# Editing a nanobody against a polyketide cyclase/dehydrase

The target is a polyketide cyclase/dehydrase from Alphaproteobacteria: MSEQRGADYAVIEIRGDVDRPVGEVWPIVGGFFDLDKWLGVPCVAQSGDGGIGSIRLVGDAIIEPMIGATQYSYTYAQTEGPMAPFFYHGTVACEGRGEARATIVYTLVYDQSSMDAQKRASERTRIEARFGGAIEAMKRAVLA

The starting nanobody, numbered sequentially and not by an antibody scheme, is: EVQLVESGGGLVQAGGSLRLSCVASGIGASLDWGAWYRQPPGNERDWVATITPSKIKYADSVKGRFTVSRDNAKNTLYLQMNSLEPEDTATYYCWDYENYIWGQGTLVTVSS

Here is the predicted structure of the unmutated complex.
Amino acid sequence: MSEQRGADYAVIEIRGDVDRPVGEVWPIVGGFFDLDKWLGVPCVAQSGDGGIGSIRLVGDAIIEPMIGATQYSYTYAQTEGPMAPFFYHGTVACEGRGEARATIVYTLVYDQSSMDAQKRASERTRIEARFGGAIEAMKRAVLA
Amino acid sequence: EVQLVESGGGLVQAGGSLRLSCVASGIGASLDWGAWYRQPPGNERDWVATITPSKIKYADSVKGRFTVSRDNAKNTLYLQMNSLEPEDTATYYCWDYENYIWGQGTLVTVSS
Repeated sequence: MSEQRGADYAVIEIRGDVDRPVGEVWPIVGGFFDLDKWLGVPCVAQSGDGGIGSIRLVGDAIIEPMIGATQYSYTYAQTEGPMAPFFYHGTVACEGRGEARATIVYTLVYDQSSMDAQKRASERTRIEARFGGAIEAMKRAVLA
Repeated sequence: EVQLVESGGGLVQAGGSLRLSCVASGIGASLDWGAWYRQPPGNERDWVATITPSKIKYADSVKGRFTVSRDNAKNTLYLQMNSLEPEDTATYYCWDYENYIWGQGTLVTVSS
């Protein structure tokens, strides 16, 4: 008797390897309010200190709360913005690759069930390009 | 690749008007969520106005003088600037919230 409807989520993962340990990488790339450094977008704290429950204001219009964190990751949602209708959330993480190396991982998730095949393809291309650029900017900052 | 191109800037006397345009082109181009920013000489970019499908917002310094609008058929964002003041002198940039890109900017100089 239960209604069952499969959501059609896109999951896009972009990875960048760096020859630095996680403990050196995360302080450089893990700042919730540092989005301007990676995506060229204005970003300010609306509330909080950068931990769980903090809210960032992006481009003076997009509202993104941090909804989860681990030692080397944070996850944010979008409650107001162009992707909010698609239940968008993103995760920035740093994974160890032995004791001397790490991988920066950016994961984007959104519901694409309302998108046609052309829109799904164009969104994937757009997201891969923009967040691939963010990963490369993060790698440059780590190695500087 | 999505590109934004601003136009309509120039030299204008205080009290005058200008209309800026921002045309978005390329695959995935849209200005459903768009903004105008400005950068005065030697200063940081300041937010001017945002238009979304559901609302329009203005910085306090431009309310009542500036109007943002959109022509979806042309993928074009407009900024109508009236009652211009010397403090409005800046390079004006268009911002696309969906593609996270800036245009190249158009210079507005307001003289006394």

All structures and binding effects here are model predictions, and experiments might show something different.

## The CDR2 and CDR1 side of the interface

What does T to R at position 50, in the nanobody's CDR2, do to binding?

Computed binding goes down sharply. T50 only grazes target G59 and A61, whereas R50 rests against A61 and hydrogen-bonds to the D60 backbone. Elsewhere, however, binder Y37 loses its contact with target P42, and binder W102 loses its hydrogen bond to the target G40 backbone. Making room for the long arginine probably disturbs these framework contacts. The starting design remains the running best.

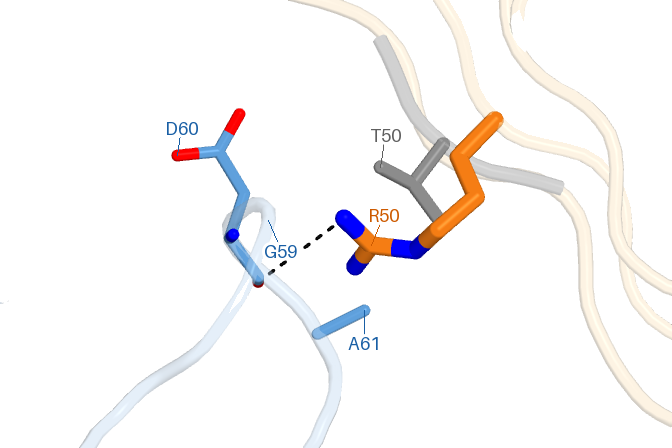
T to R at position 50, with the old side chain gray, the new one orange, and target G59, D60 and A61 blue. In every panel, a dashed line is a polar contact in that particular model; some don't hold up in repeat predictions, and the text doesn't count them.

How does T to P at position 50 compare with the running best?

This mutant is also a far poorer predicted binder. Proline lies against target D60, replacing threonine's faint contacts with G59 and A61. That exchange does not explain the drop, though proline's constrained backbone and missing amide hydrogen may distort CDR2.

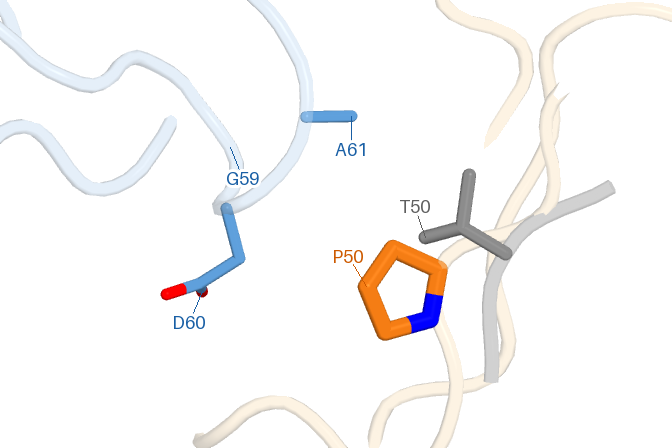
T to P at position 50, beside target G59, D60 and A61.

In CDR1, what follows from W to S at position 33?

The modelled interaction gets much weaker. W33 lies across the target loop formed by E80, G81 and P82, and with serine the nanobody cannot be placed reliably. There are thus no new contacts to interpret, but a small hydroxyl side chain is unlikely to replace the broad surface that tryptophan offers to glycine and proline.

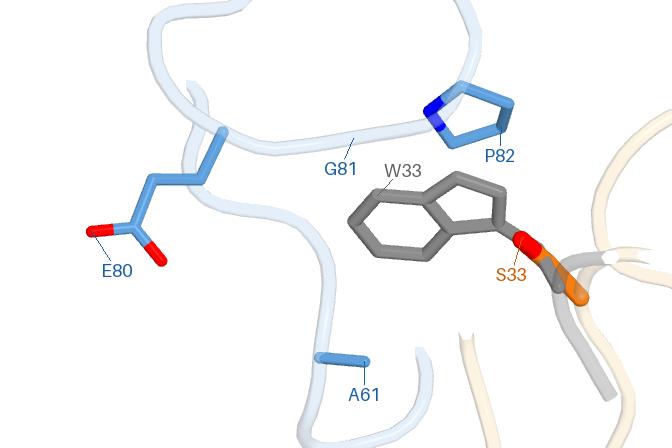
W to S at position 33, with target A61, E80, G81 and P82.

## CDR3 and CDR1 against the target's strands, loops and helices

What is the effect of Y to F at position 97, in CDR3?

The edit is predicted to be severely damaging. Y97 nestles against target G59, A61 and I62 and hydrogen-bonds to the G59 backbone. Phenylalanine keeps that packing but loses the bond. Since the two side chains differ only by a hydroxyl, this polar link appears to be an important anchor.

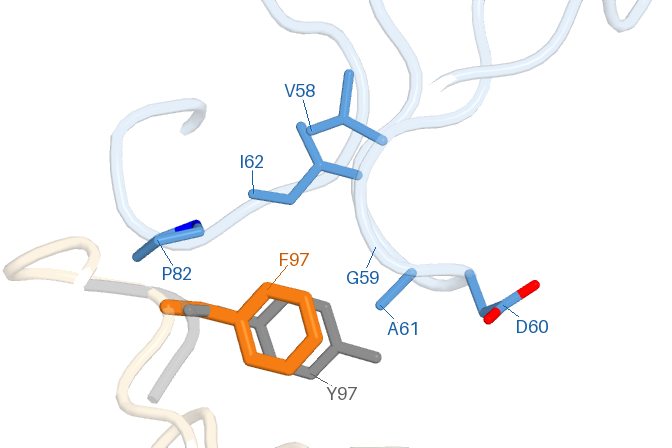
Y to F at position 97, with target V58 through I62 and P82.

Does N to Q at position 99 make a difference?

Computed binding stays about level, and the running best keeps N99. This CDR3 asparagine rests against target R126, while the longer glutamine only brushes R126 and R130. Close packing by this amide therefore seems to contribute little.

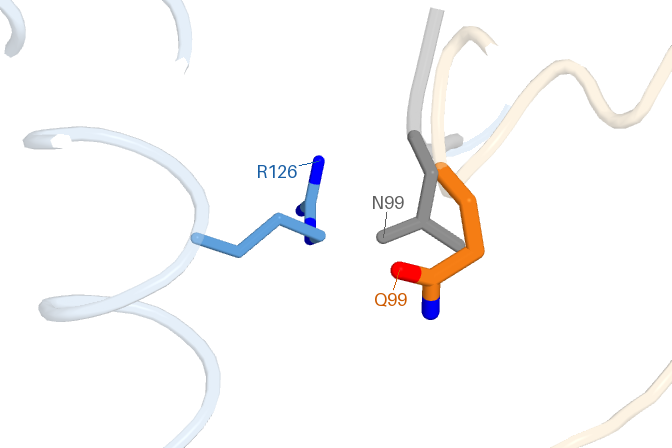
N to Q at position 99, near target R126.

One residue along, how does Y to Q at position 100 fare?

The mutant is a poorer predicted binder. Y100 contacts the hydrophobic target residue L39. Glutamine instead lies against target R130, hydrogen-bonding to it through both side chain and backbone. These bonds apparently fail to repay the lost nonpolar contact, perhaps because polar groups must give up bonds to water to form them.

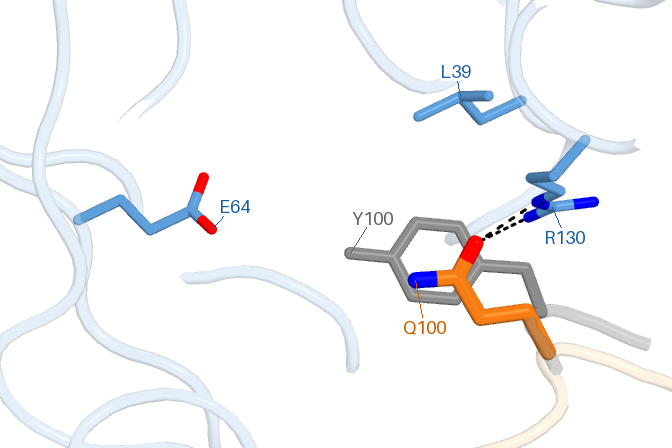
Y to Q at position 100, with target L39, E64 and R130.

Back in CDR1, what happens with W to Y at position 33?

Computed binding goes down steeply. Tyrosine still covers target G81 and P82 but no longer reaches E80. That missing contact need not be the cause, since the larger indole may simply fit this loop better. An aromatic ring alone does not seem to be enough.

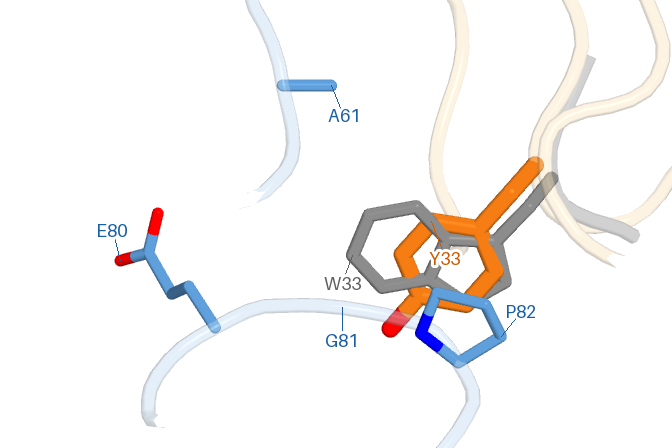
W to Y at position 33, beside target A61, E80, G81 and P82.

How does the complex respond to I to V at position 27, also in CDR1?

The edit is predicted to be tolerated, with no clear gain, and is not carried forward. Neither isoleucine nor valine makes a lasting contact with the target, so trimming a carbon here plausibly leaves the interface as it is.

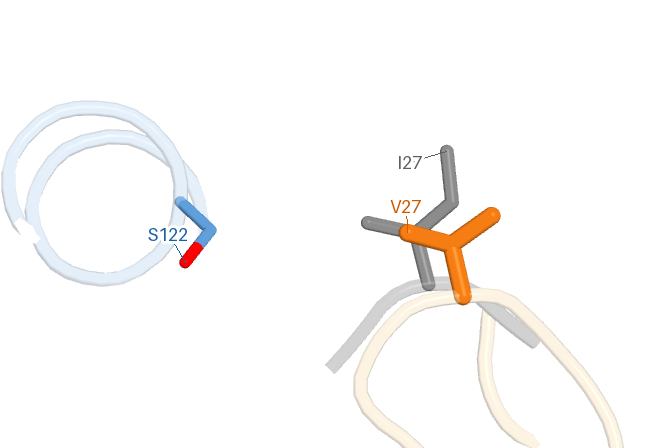
I to V at position 27, shown with target S122.

What about I to K at position 101, which puts a positive charge in CDR3?

The modelled interaction is essentially unchanged, and I101 stays. Although its neighbours in the nanobody touch the target, neither residue at this position does so consistently. The lysine's charge can presumably remain in water.

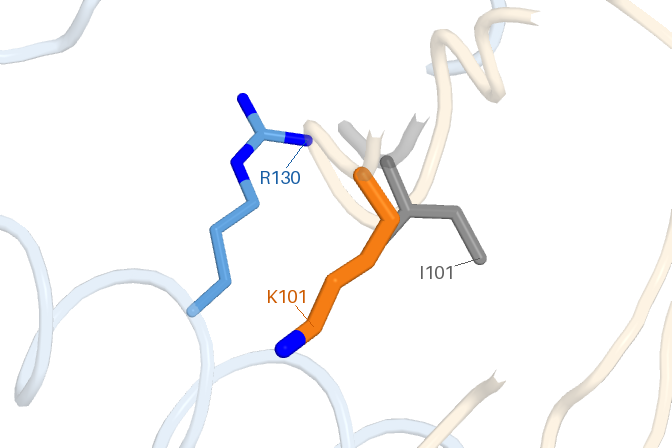
I to K at position 101, shown with target R130.

How does a positive charge fare when the edit is Y to R at position 97?

This mutant is a much poorer predicted binder. No dependable bound arrangement emerges to compare with tyrosine's packing on target G59, A61 and I62 and its bond to the G59 backbone. A flexible, charged side chain probably suits this largely nonpolar patch badly, even though it can donate hydrogen bonds.

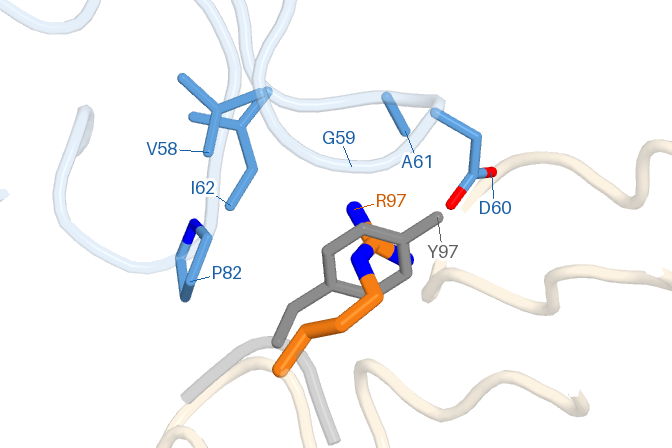
Y to R at position 97, with target V58 through I62 and P82.

What does Y to I at position 97 do?

The modelled interaction gets weaker, though less so than with phenylalanine or arginine. Isoleucine keeps only the contact with target I62, losing the hydrogen bond and the packing on G59 and A61. Binder W95 now touches target G59, while binder W33 loses target E80. The W95 contact may partly compensate, but tyrosine remains the preferred residue.

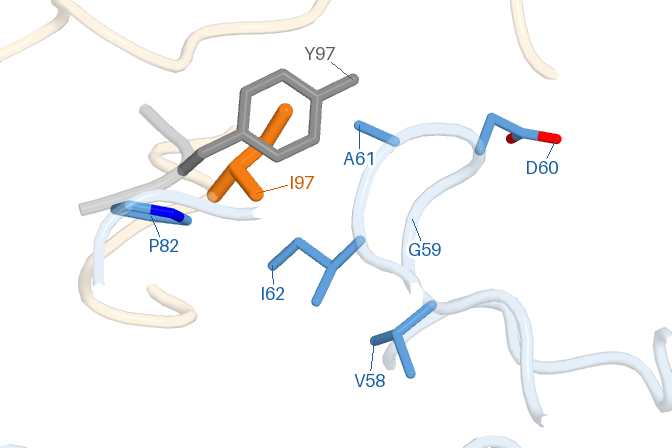
Y to I at position 97, beside target V58 through I62 and P82.

Where does Y to K at position 100 leave the design?

Computed binding goes far down. Tyrosine rests on target L39, whereas the lysine mutant has no trustworthy placement on the target. Together with the glutamine result, this suggests that a polar, flexible chain is a poor substitute for the ring. Repulsion from target R130 could add to the cost.

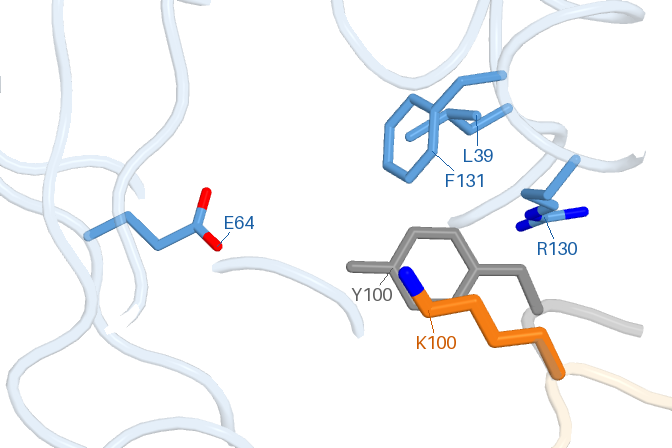
Y to K at position 100, with target L39, E64, R130 and F131.

What comes of W to L at position 33, an exchange between hydrophobic residues?

It is predicted to be highly damaging. The model cannot settle on a complex, so what replaces tryptophan's contacts with target E80, G81 and P82 is unknown. With serine, tyrosine and leucine all faring badly, the likely requirement is tryptophan's size and flat shape.

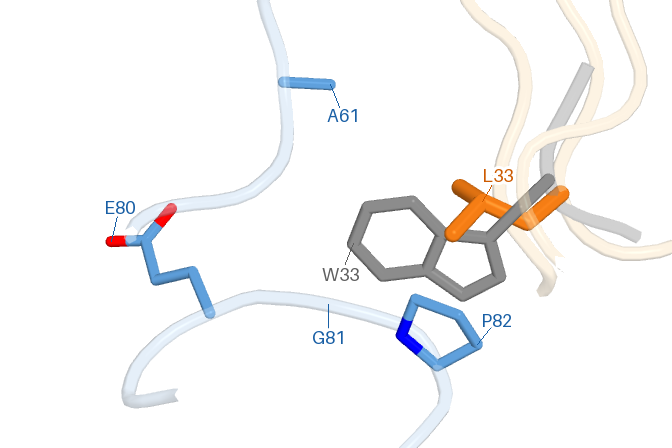
W to L at position 33, with target A61, E80, G81 and P82.

Does N to L at position 99 shift the balance?

Computed binding holds roughly steady. Leucine leans on target R126 just as the similarly sized asparagine does, which suggests that this contact does not require a polar side chain. The running best is still the starting design.

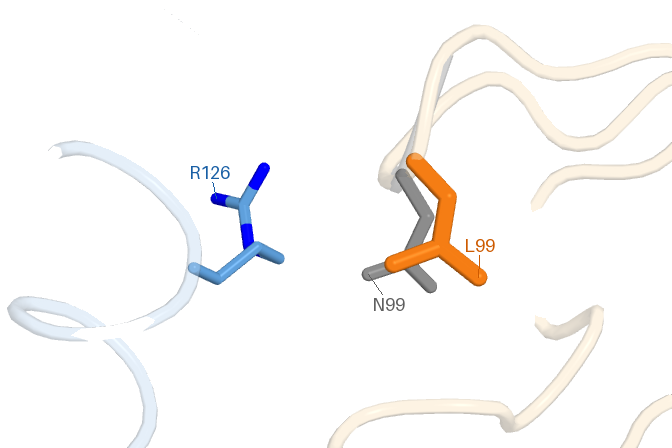
N to L at position 99, next to target R126.

## The rim of the interface in CDR2 and CDR1

What is the result of K to E at position 55, a charge reversal in CDR2?

The modelled interaction gets stronger, and this mutant becomes the running best. K55 forms a salt bridge with target E80, while E55 has no stable partner. Binder W33 also loses its contact with E80, but binder N99 gains a hydrogen bond to target R126.

The local chemistry does not explain the gain, since charge alone would favor lysine. One possibility is that releasing the salt bridge lets the nanobody settle in a way that suits CDR3.

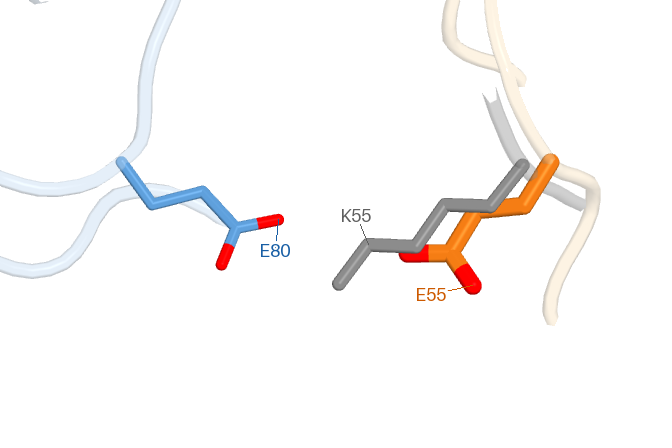
K to E at position 55, near target E80.

With E55 in place, what does G to E at position 28 do?

Computed binding goes up, and the running best now carries both E28 and E55. The CDR1 glycine makes only glancing contact with target R126, whereas glutamate hydrogen-bonds to Q118 on a target helix. A carboxylate is a good acceptor for a glutamine amide, so the gain plausibly comes from extending the interface to a new polar partner.

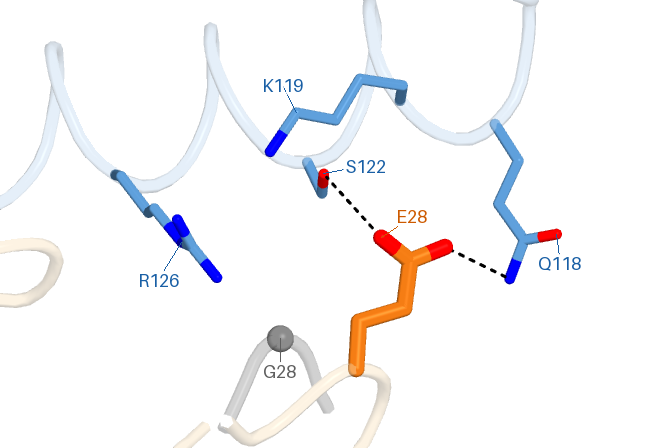
G to E at position 28, with target Q118, K119, S122 and R126.

How does E to D at position 28 compare with this running best?

The edit is predicted to be tolerated but brings no clear advantage, so E28 is kept. The shorter aspartate gives up the bond to target Q118 and instead touches and hydrogen-bonds to S122. These target residues lie about a helical turn apart, and either seems a suitable partner for a carboxylate.

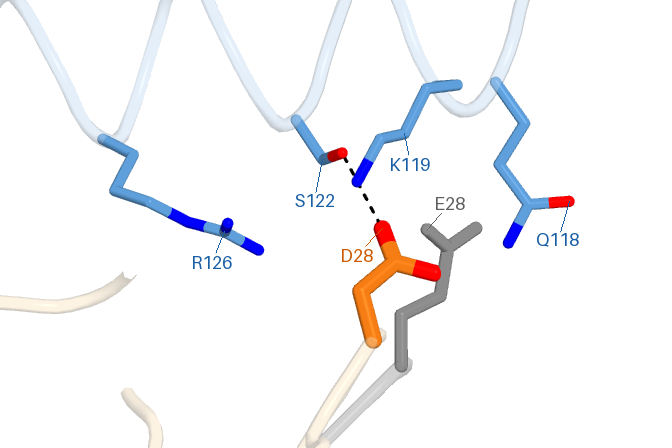
E to D at position 28, with target Q118, K119, S122 and R126.

## The interface as a whole

The best design overall combines K to E at position 55 with G to E at position 28. It is a better predicted binder than the starting nanobody, and its interface is modelled with confidence.

Its sequence is: EVQLVESGGGLVQAGGSLRLSCVASGIEASLDWGAWYRQPPGNERDWVATITPSEIKYADSVKGRFTVSRDNAKNTLYLQMNSLEPEDTATYYCWDYENYIWGQGTLVTVSS

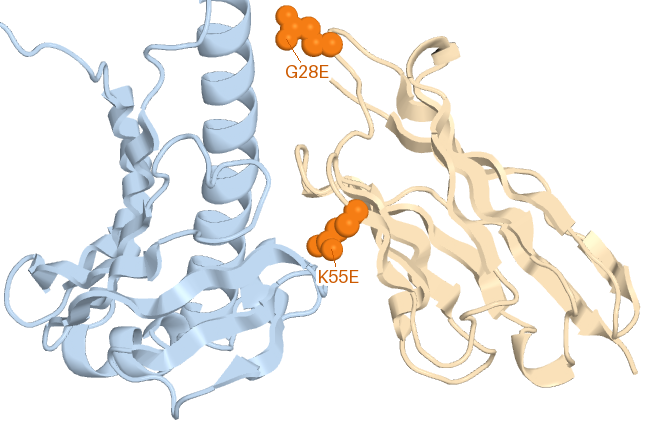
The whole final complex, with the target pale blue, the binder pale orange and the side chains that differ from the start as orange spheres.

The predictions favor a binder built around three aromatic residues. Position 33 needs tryptophan's broad face over target G81 and P82. Position 97 needs tyrosine, with its ring against target G59, A61 and I62 and its hydroxyl bonded to the G59 backbone. Position 100 favors tyrosine over glutamine or lysine, and in the final complex it contacts target L39, V41 and R130.

Around them, binder Y37, W47, W95 and W102 engage target G40 to P42, G59 and D60, although no mutant tests these positions directly. Position 50 does best as threonine, with arginine and proline both predicted to be very costly. Positions 27, 99 and 101 accept the substitutions tried on the starting design.

At the rim, the predictions favor an acidic residue at position 28 that can reach target Q118 or S122. They also favor glutamate over lysine at position 55, even though E55 lies near the like charge of target E80 in the final complex. They argue against shrinking the key aromatic side chains, removing the Y97 hydroxyl, or giving up established packing for the sake of extra hydrogen bonds.